The target is an N-acetyltransferase from Limosilactobacillus, or possibly one domain of it: MAINFRRARPDDLHAIVAIFNESVDLPINDEVELVTPASRREWLAAFNDDFPLWVAEQDKRVVAWCGLEPFYPHPAYRFTAEISIYVGRPAQGQGIGRRFLSLVDQQVQARLPIRTIVAYIYQGNQASQHLFATAGFTHWGRLHQVANLNGKFHDLLIYGKTY

The starting design is a 75-residue minibinder: GVSLSFPGPATEEGIPLSFKRGKEVVLSGLYPSLEEARAFLERARALAPPEDRREFDAQARWIKASVAKALRFRR

A model of the two together, with the target as the first chain:
């Protein structure tokens, strides 16, 4: 089946949250408890033309999403975005993450006011490390033991790309 | 020119926002929701000179995304 990539709409909220929740309590996700759609309604509504969120649809279902958010809340960093990509478990292994990163490259070259993209990836998340490395992101740093998930400390890798 | 600022961390009362024309702070306050931040931005835009509105709108888009990101961590 064809996979359609489009901007997220408000009625995608439950699917976006459901996909995010598939990795809660794994050492690849900051959250250790399920998040609710209500807790993310304002968050979803705040994505816009300069900091967009896209979804991937397969069989009329949202199966993955990718978002760009401001990197840090100071005007000096307003041209830097943090990227998040989540692919639902049934849709993994189909190259959707790579297609999101290609879409992002195209959007930055064409119109986005973003010149730097940063990904934070847990050291144990080999799939994301491979995905970003093959898309031209490079390893910029490693923050030792900065995250505590269920009583265990984890390193956080920083991958980056400049345009 | 015009500037919007996000001058500090979120508090229990909200996120501080201000709007300047040149160096003069024209509007400021604390905004506990995206809806209230959006209302602030509409008020500030009405006070921005027309020639500065493209720059204002770019800053406003960045502010809205930043506020939403910050508010999800307040709890």

The site runs from a helical stretch of the target (Glu42, Trp43, Ala45, Ala46), through a loop carrying Asn48, Asp50 and Phe51, to a segment rich in prolines and aromatic rings between Pro70 and Pro75. The target's Glu69, Arg78 and Glu82 add charges around that segment.

The binder meets this surface mainly with its second helix, which presents Arg61, Trp62, Ala65, Lys69 and Arg72. Leu34 from its first helix and Phe6 from a loop also make contact. All structures and outcomes here are computed, so they are plausible predictions that no measurement has checked.

Trial 1 is Leu71→Glu, late in the binder's second helix, where the leucine only grazes target Glu42. The ranking is essentially unchanged, and the starting design remains the current lead. The glutamate finds no lasting partner, while binder Arg38 gains a salt bridge to target Glu42. The leucine's contact is probably worth little, or the new bridge offsets its loss.

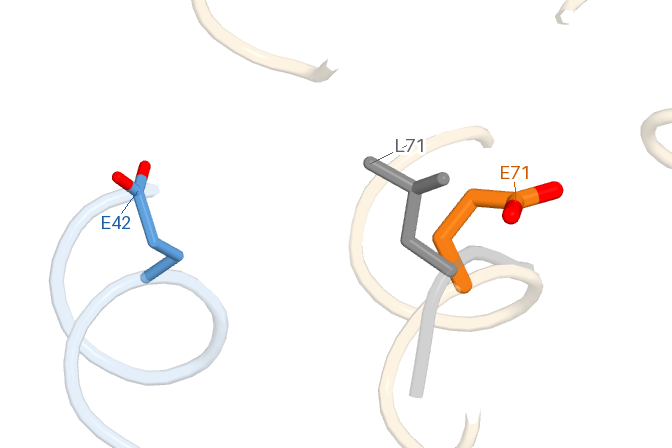
Leu71→Glu beside target Glu42, with the old side chain in gray, the new one in orange and target residues in blue. In every panel, a dashed line is a polar contact in that particular model; a bond that most other predictions lack is treated as absent in the text.

Trial 2 makes Ser5→Asp/Tyr31→Val in the binder's first and third strands, where neither residue has a persistent contact with the target. The pair ranks better and becomes the current lead. Asp5 now rests against target Pro75, while Val31 stays out of the interface. The added contact may help, but so might an effect of the valine on the binder's own fold, and this trial cannot separate them.

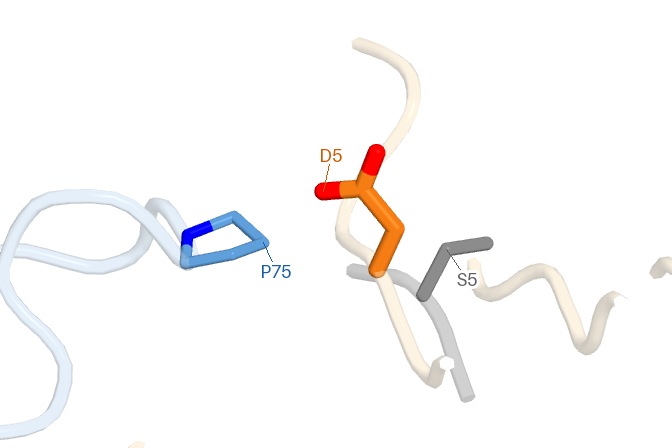
Ser5→Asp with target Pro75.

Trial 3 tries Arg61→Ser in the second helix. The arginine lies against target Asn48 and Asp50, making a backbone hydrogen bond with the first and a salt bridge with the second. The variant ranks far worse and is dropped. The binder can no longer be placed reliably on the target, probably because serine has neither the reach nor the charge to engage that aspartate.

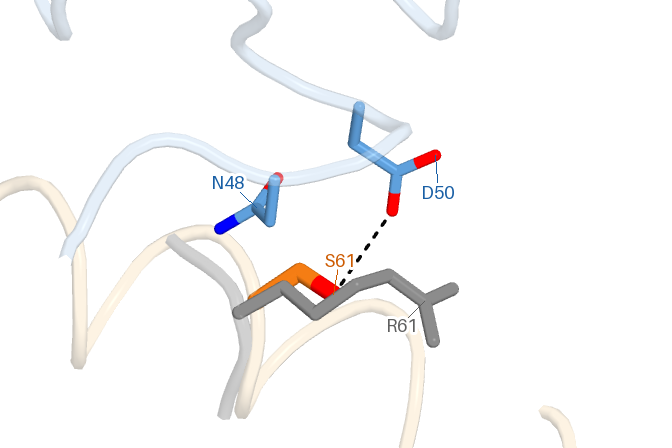
Arg61→Ser with target Asn48 and Asp50.

Trial 4 is Val67→Arg, at a second-helix position with no regular target partner. It ranks far worse than the current lead, so the valine stays. No dependable bound arrangement emerges, leaving no contacts to explain the result. One possibility is repulsion from the binder's own Lys64, a helical turn away.

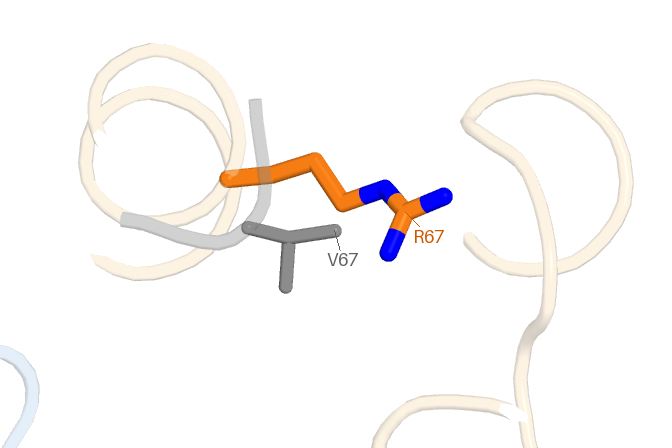
Val67→Arg, with no target residue near enough to be drawn.

In trial 5, Ser66→Ala removes the hydroxyl from a second-helix residue that sits against target Pro70. The design ranks worse and is set aside. Alanine keeps that contact and adds target Pro73, so the contacts do not account for the drop. The hydroxyl may suit the local polar environment in a way that a methyl group does not.

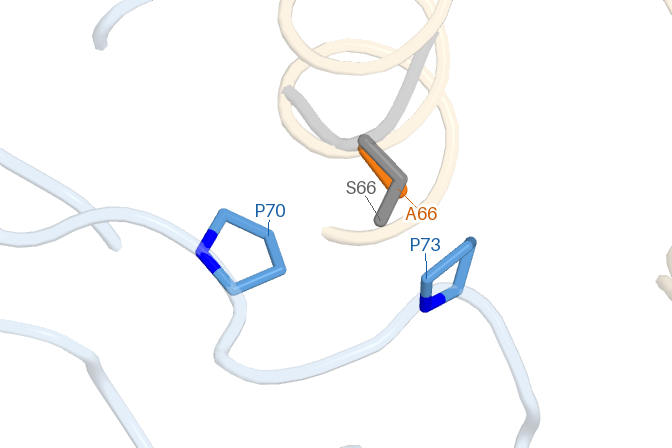
Ser66→Ala with target Pro70 and Pro73.

Trial 6 makes Arg72→Gln at the end of the second helix. The arginine forms a salt bridge with target Glu69 and leans on target Trp43 and Arg40; it has a backbone hydrogen bond with the latter, but also sits close to its positive charge. The ranking holds about level, and the current lead is retained. Glutamine still lies against target Arg40 and Trp43, and hydrogen-bonds to that arginine and to the backbone of target Ser39. Losing the salt bridge seems to be balanced by these bonds and by relief from repulsion.

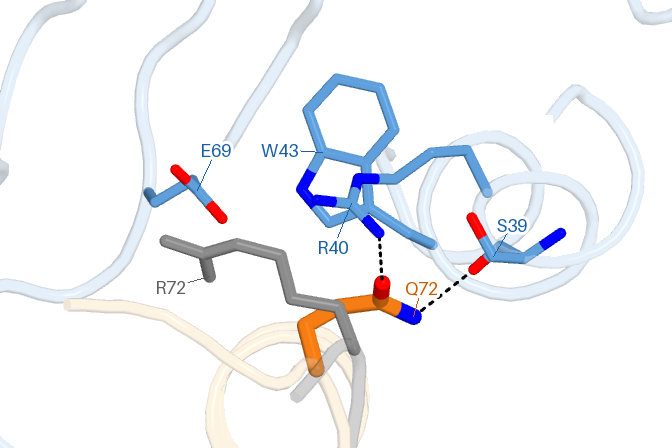
Arg72→Gln with target Ser39, Arg40, Trp43 and Glu69.

Trial 7, Arg61→Phe, puts an aromatic ring in place of the arginine that engages target Asn48 and Asp50. The result ranks far worse and is discarded, with no trustworthy placement of the binder. Since both a small polar residue and a large hydrophobic one fail here, the likely requirement is arginine's positive charge on a long, flexible side chain.

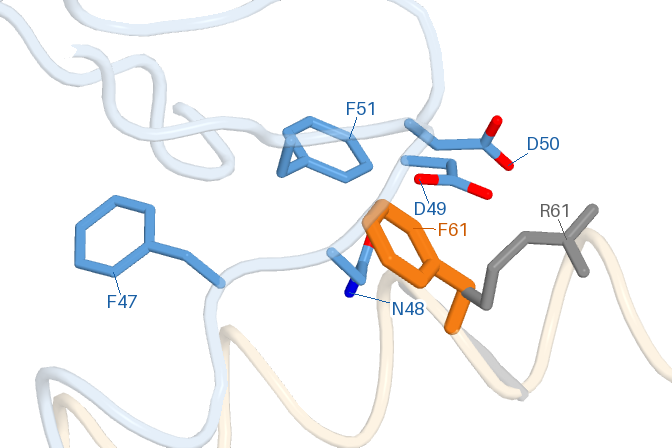
Arg61→Phe laid onto the earlier design's pose, with target Phe47, Asn48, Asp49, Asp50 and Phe51.

Trial 8 is Ser66→Lys, replacing the serine next to target Pro70 with a long, charged residue. This ranks far worse, and the serine is kept. The prediction does not settle on a convincing complex. Position 66 faces the target's proline-rich segment at close range, and there is probably too little room for lysine.

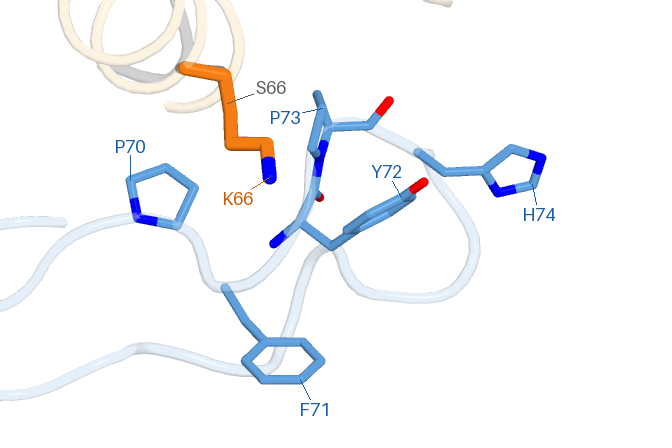
Ser66→Lys laid onto the earlier design's pose, with target Pro70, Phe71, Tyr72, Pro73 and His74.

Trial 9 reverses a charge on the second helix with Lys64→Glu, where the lysine just brushes target Ala46. It ranks better and is carried forward. Glu64 itself only skims target Ala46 and Asn48, but the first helix engages more fully: binder Leu34 gains a backbone hydrogen bond with target Glu42 and a contact with target Ala45, and binder Arg38 hydrogen-bonds to that alanine's backbone. Binder Lys69 stops resting on target Glu69. The benefit looks indirect, perhaps because a changed charge balance lets the helices seat differently.

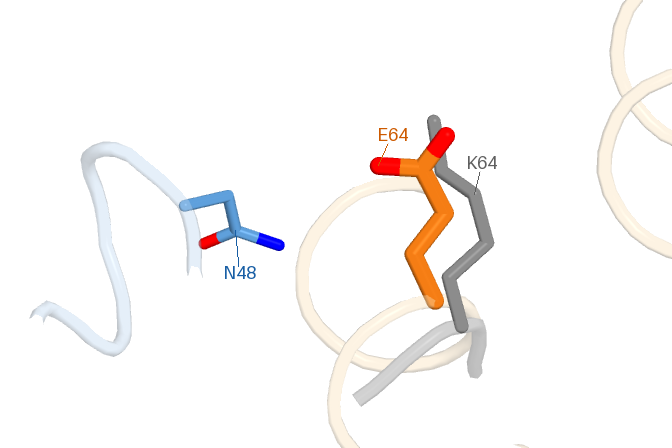
Lys64→Glu with target Asn48.

Trial 10 combines Arg61→Asn/Ser66→Ile, changing the partner of target Asn48 and Asp50 together with the serine against target Pro70. The combination ranks far worse and is not kept. Its position on the target is uncertain. Asparagine cannot make the salt bridge, and branched isoleucine may crowd the proline, so either edit could be responsible.

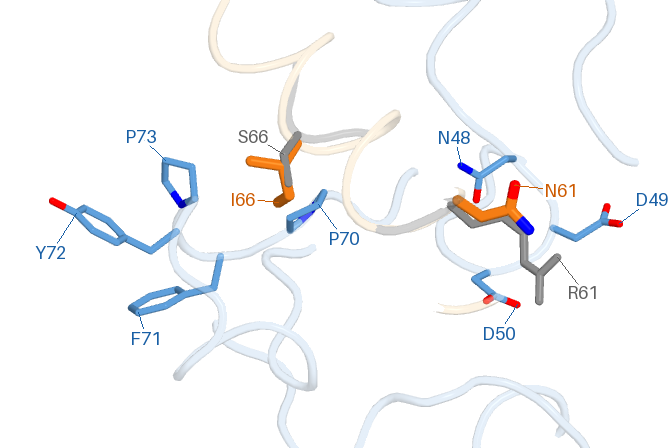
Arg61→Asn/Ser66→Ile laid onto the earlier design's pose, with target Asn48, Asp49, Asp50, Pro70, Phe71, Tyr72 and Pro73.

Trial 11 is Trp62→Glu. From the middle of the second helix, the tryptophan lies among target Phe51, Pro70, Pro73, His74, Pro75 and Arg78. The edit ranks far worse and is rejected, and no reliable complex is predicted. A broad indole ring is well suited to proline and aromatic surfaces. Glutamate presumably leaves them uncovered and brings a charge into a largely nonpolar patch, a cost that the nearby target Arg78 does not appear to offset.

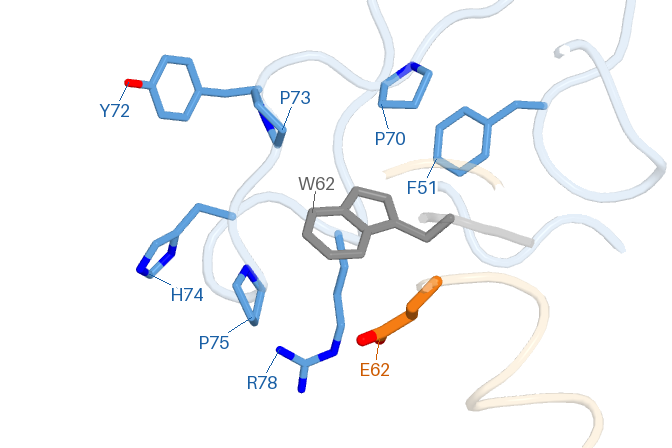
Trp62→Glu with target Phe51, Pro70, Tyr72, Pro73, His74, Pro75 and Arg78.

Trial 12 makes Leu34→Arg/Ala58→Arg, one edit in each helix. The leucine covers target Glu42, Ala45 and Ala46, and the alanine lightly touches target Asp50. The design ranks far worse, leaving the current lead in place. Although both arginines are introduced near acidic target residues, the binder has no well-defined placement. Either could be too bulky, and the target's two alanines probably suit leucine better than a charged side chain.

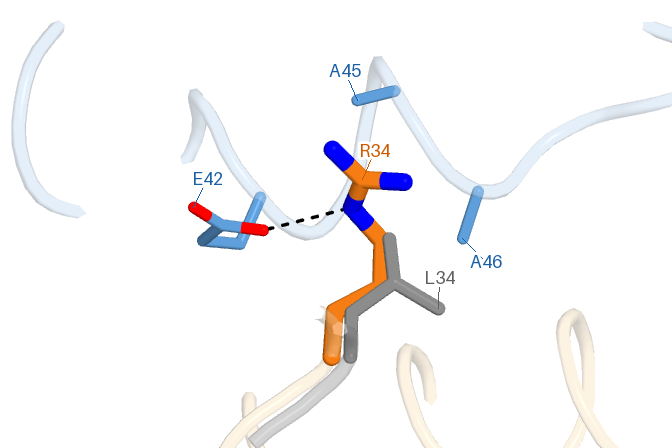
Leu34→Arg with target Glu42, Ala45 and Ala46.

Trial 13 is Asp5→Glu/Leu71→Val, lengthening the residue on target Pro75 and shortening the one that grazes target Glu42. Together they rank worse, and neither is retained. Glu5 still meets the proline, and Val71 makes fuller contact with the target glutamate. These contacts offer no clear reason for the decline, nor show which edit causes it.

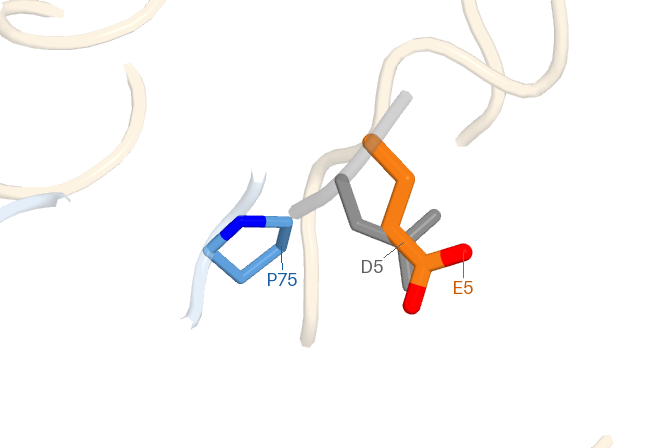
Asp5→Glu with target Pro75.

Trial 14 returns to Val67→Arg, with the valine still lacking a lasting target contact. This time the variant ranks better and takes over as the current lead. Arg67 forms a salt bridge with target Glu42. Further along the binder, Ala70 meets target Pro73 and Phe73 settles against target Tyr72 and Pro73, while binder Arg72 gives up its packing against target Arg40 and Trp43.

The only sequence difference from trial 4 is Lys64→Glu, so the value of this arginine depends on position 64. A glutamate one turn away plausibly supports it where a lysine would repel it.

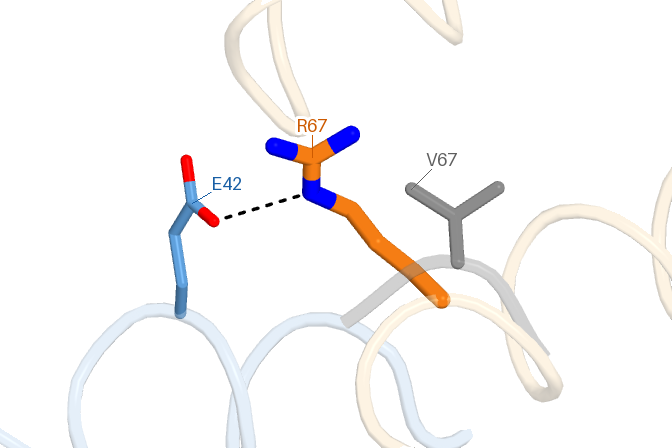
Val67→Arg with target Glu42.

Trial 15 repeats Ser66→Ala on the current lead, where the serine still adjoins target Pro70. Again it ranks worse and is not adopted. Alanine touches target Pro70 and Pro73, and binder Arg72 picks up a salt bridge with target Glu69. As before, added contacts come with a poorer ranking and do not explain it.

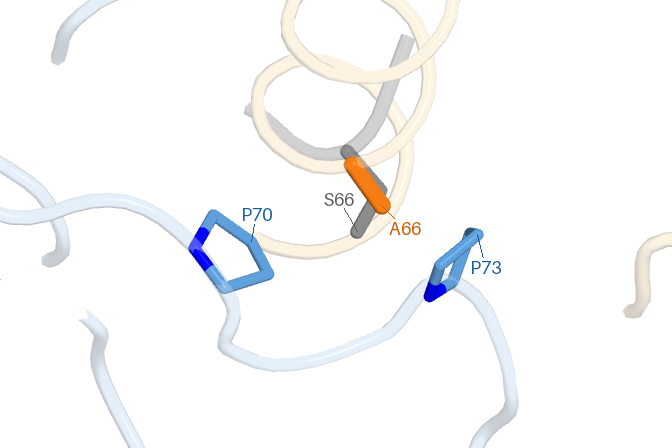
Ser66→Ala beside target Pro70 and Pro73.

Trial 16 brings Phe6→Tyr/Ser28→Gln/Glu42→Arg/Ser66→Ala. Binder Phe6 touches target Pro73 in the starting design, and Ser66 sits on target Pro70. Ser28 in the third strand and the binder's own Glu42 in the first helix have no persistent target partners. The set ranks better, and all four edits enter the current lead.

Tyr6, Gln28 and Arg42 make no lasting contact with the target, and Ala66 simply keeps target Pro70, so the interface does not explain the gain. Because the alanine alone ranks worse, the benefit probably involves one or more of its companions, perhaps through the binder's fold or surface charge.

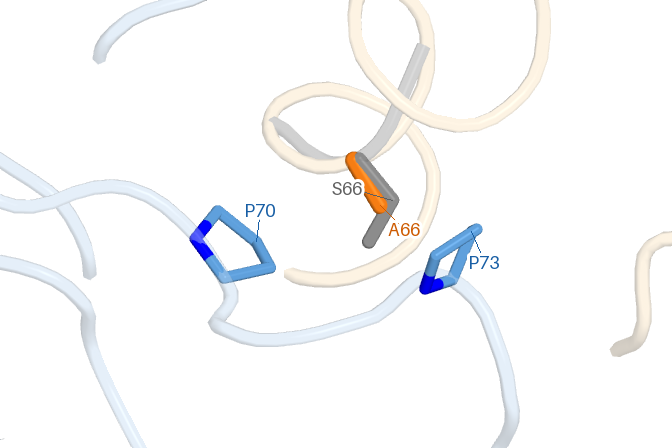
Ser66→Ala, shown with target Pro70 and Pro73.

Trial 17 is Glu55→Lys, early in the second helix, where the glutamate forms a salt bridge with target Arg78. The reversal ranks far worse and is dropped. Lysine finds no stable partner, and the binder also loses the contacts of Gln59 with target Arg78, Asp5 with target Pro75, and Lys69 with target Pro73. Binder Ala66 gains target Pro73, and Ala68 gains target Trp43 and Ala46. The pattern suggests that turning attraction into repulsion tips the binder away from the target arginine.

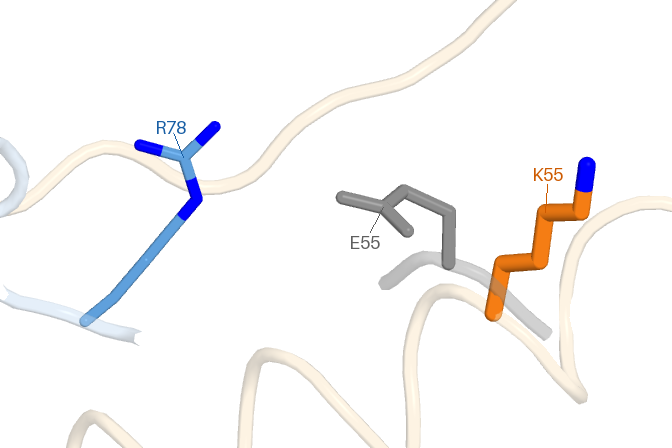
Glu55→Lys with target Arg78.

Trial 18 makes Asp5→Lys/Ser33→Asp/Arg38→Ala/Ala66→Arg. In the current lead, Asp5 rests on target Pro75, the loop residue Ser33 brushes target Glu42, Arg38 hydrogen-bonds to the backbone of target Ala45, and Ala66 meets target Pro70. The variant ranks far worse and is not carried forward. It cannot be positioned with confidence. Crowding by arginine at 66 would fit the lysine result there, but any of the other edits may contribute.

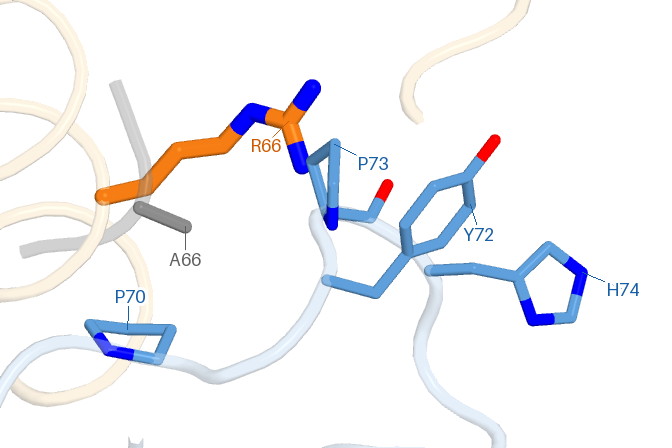
Ala66→Arg laid onto the earlier design's pose, with target Pro70, Tyr72, Pro73 and His74.

The best design overall is the one from trial 16, which ranks far better than the start and has a confidently predicted interface. It carries Ser5→Asp/Phe6→Tyr/Ser28→Gln/Tyr31→Val/Glu42→Arg/Lys64→Glu/Ser66→Ala/Val67→Arg.

Its sequence is: GVSLDYPGPATEEGIPLSFKRGKEVVLQGLVPSLEEARAFLRRARALAPPEDRREFDAQARWIEAARAKALRFRR

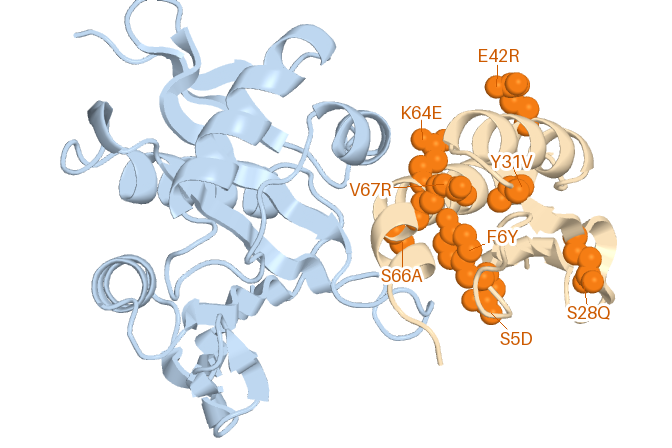
The whole final complex, with the target in pale blue, the binder in pale orange and the side chains that differ from the start as orange spheres.

Against this target, the predictions favor a helix with a large aromatic anchor surrounded by matched charges. Binder Trp62 covers target Phe51 and the proline-rich segment, with a compact Ala65 alongside. Binder position 61 calls for a long, positive side chain facing target Asp50, and position 55 for an acidic one facing target Arg78. Arginine at binder position 67 reaches target Glu42, and is favored with glutamate at 64 but not with lysine there.

Around this core, binder Lys69 pairs with target Glu82 and hydrogen-bonds to the backbone of target Pro70 and Phe71. The binder's hydrophobic Leu34 and hydrogen-bonding Arg38 engage the target helix, while its Asp5, Gln59, Ala70 and Phe73 extend the contact along the target's proline-rich loop. These roles are seen in the model, though none is tested by a single edit.

Binder position 66 is best kept small, with serine preferred in direct comparisons and alanine accepted only alongside other edits. The predictions argue against bulk at that position, against giving up Arg61 or Trp62, and against placing a positive charge opposite target Arg78.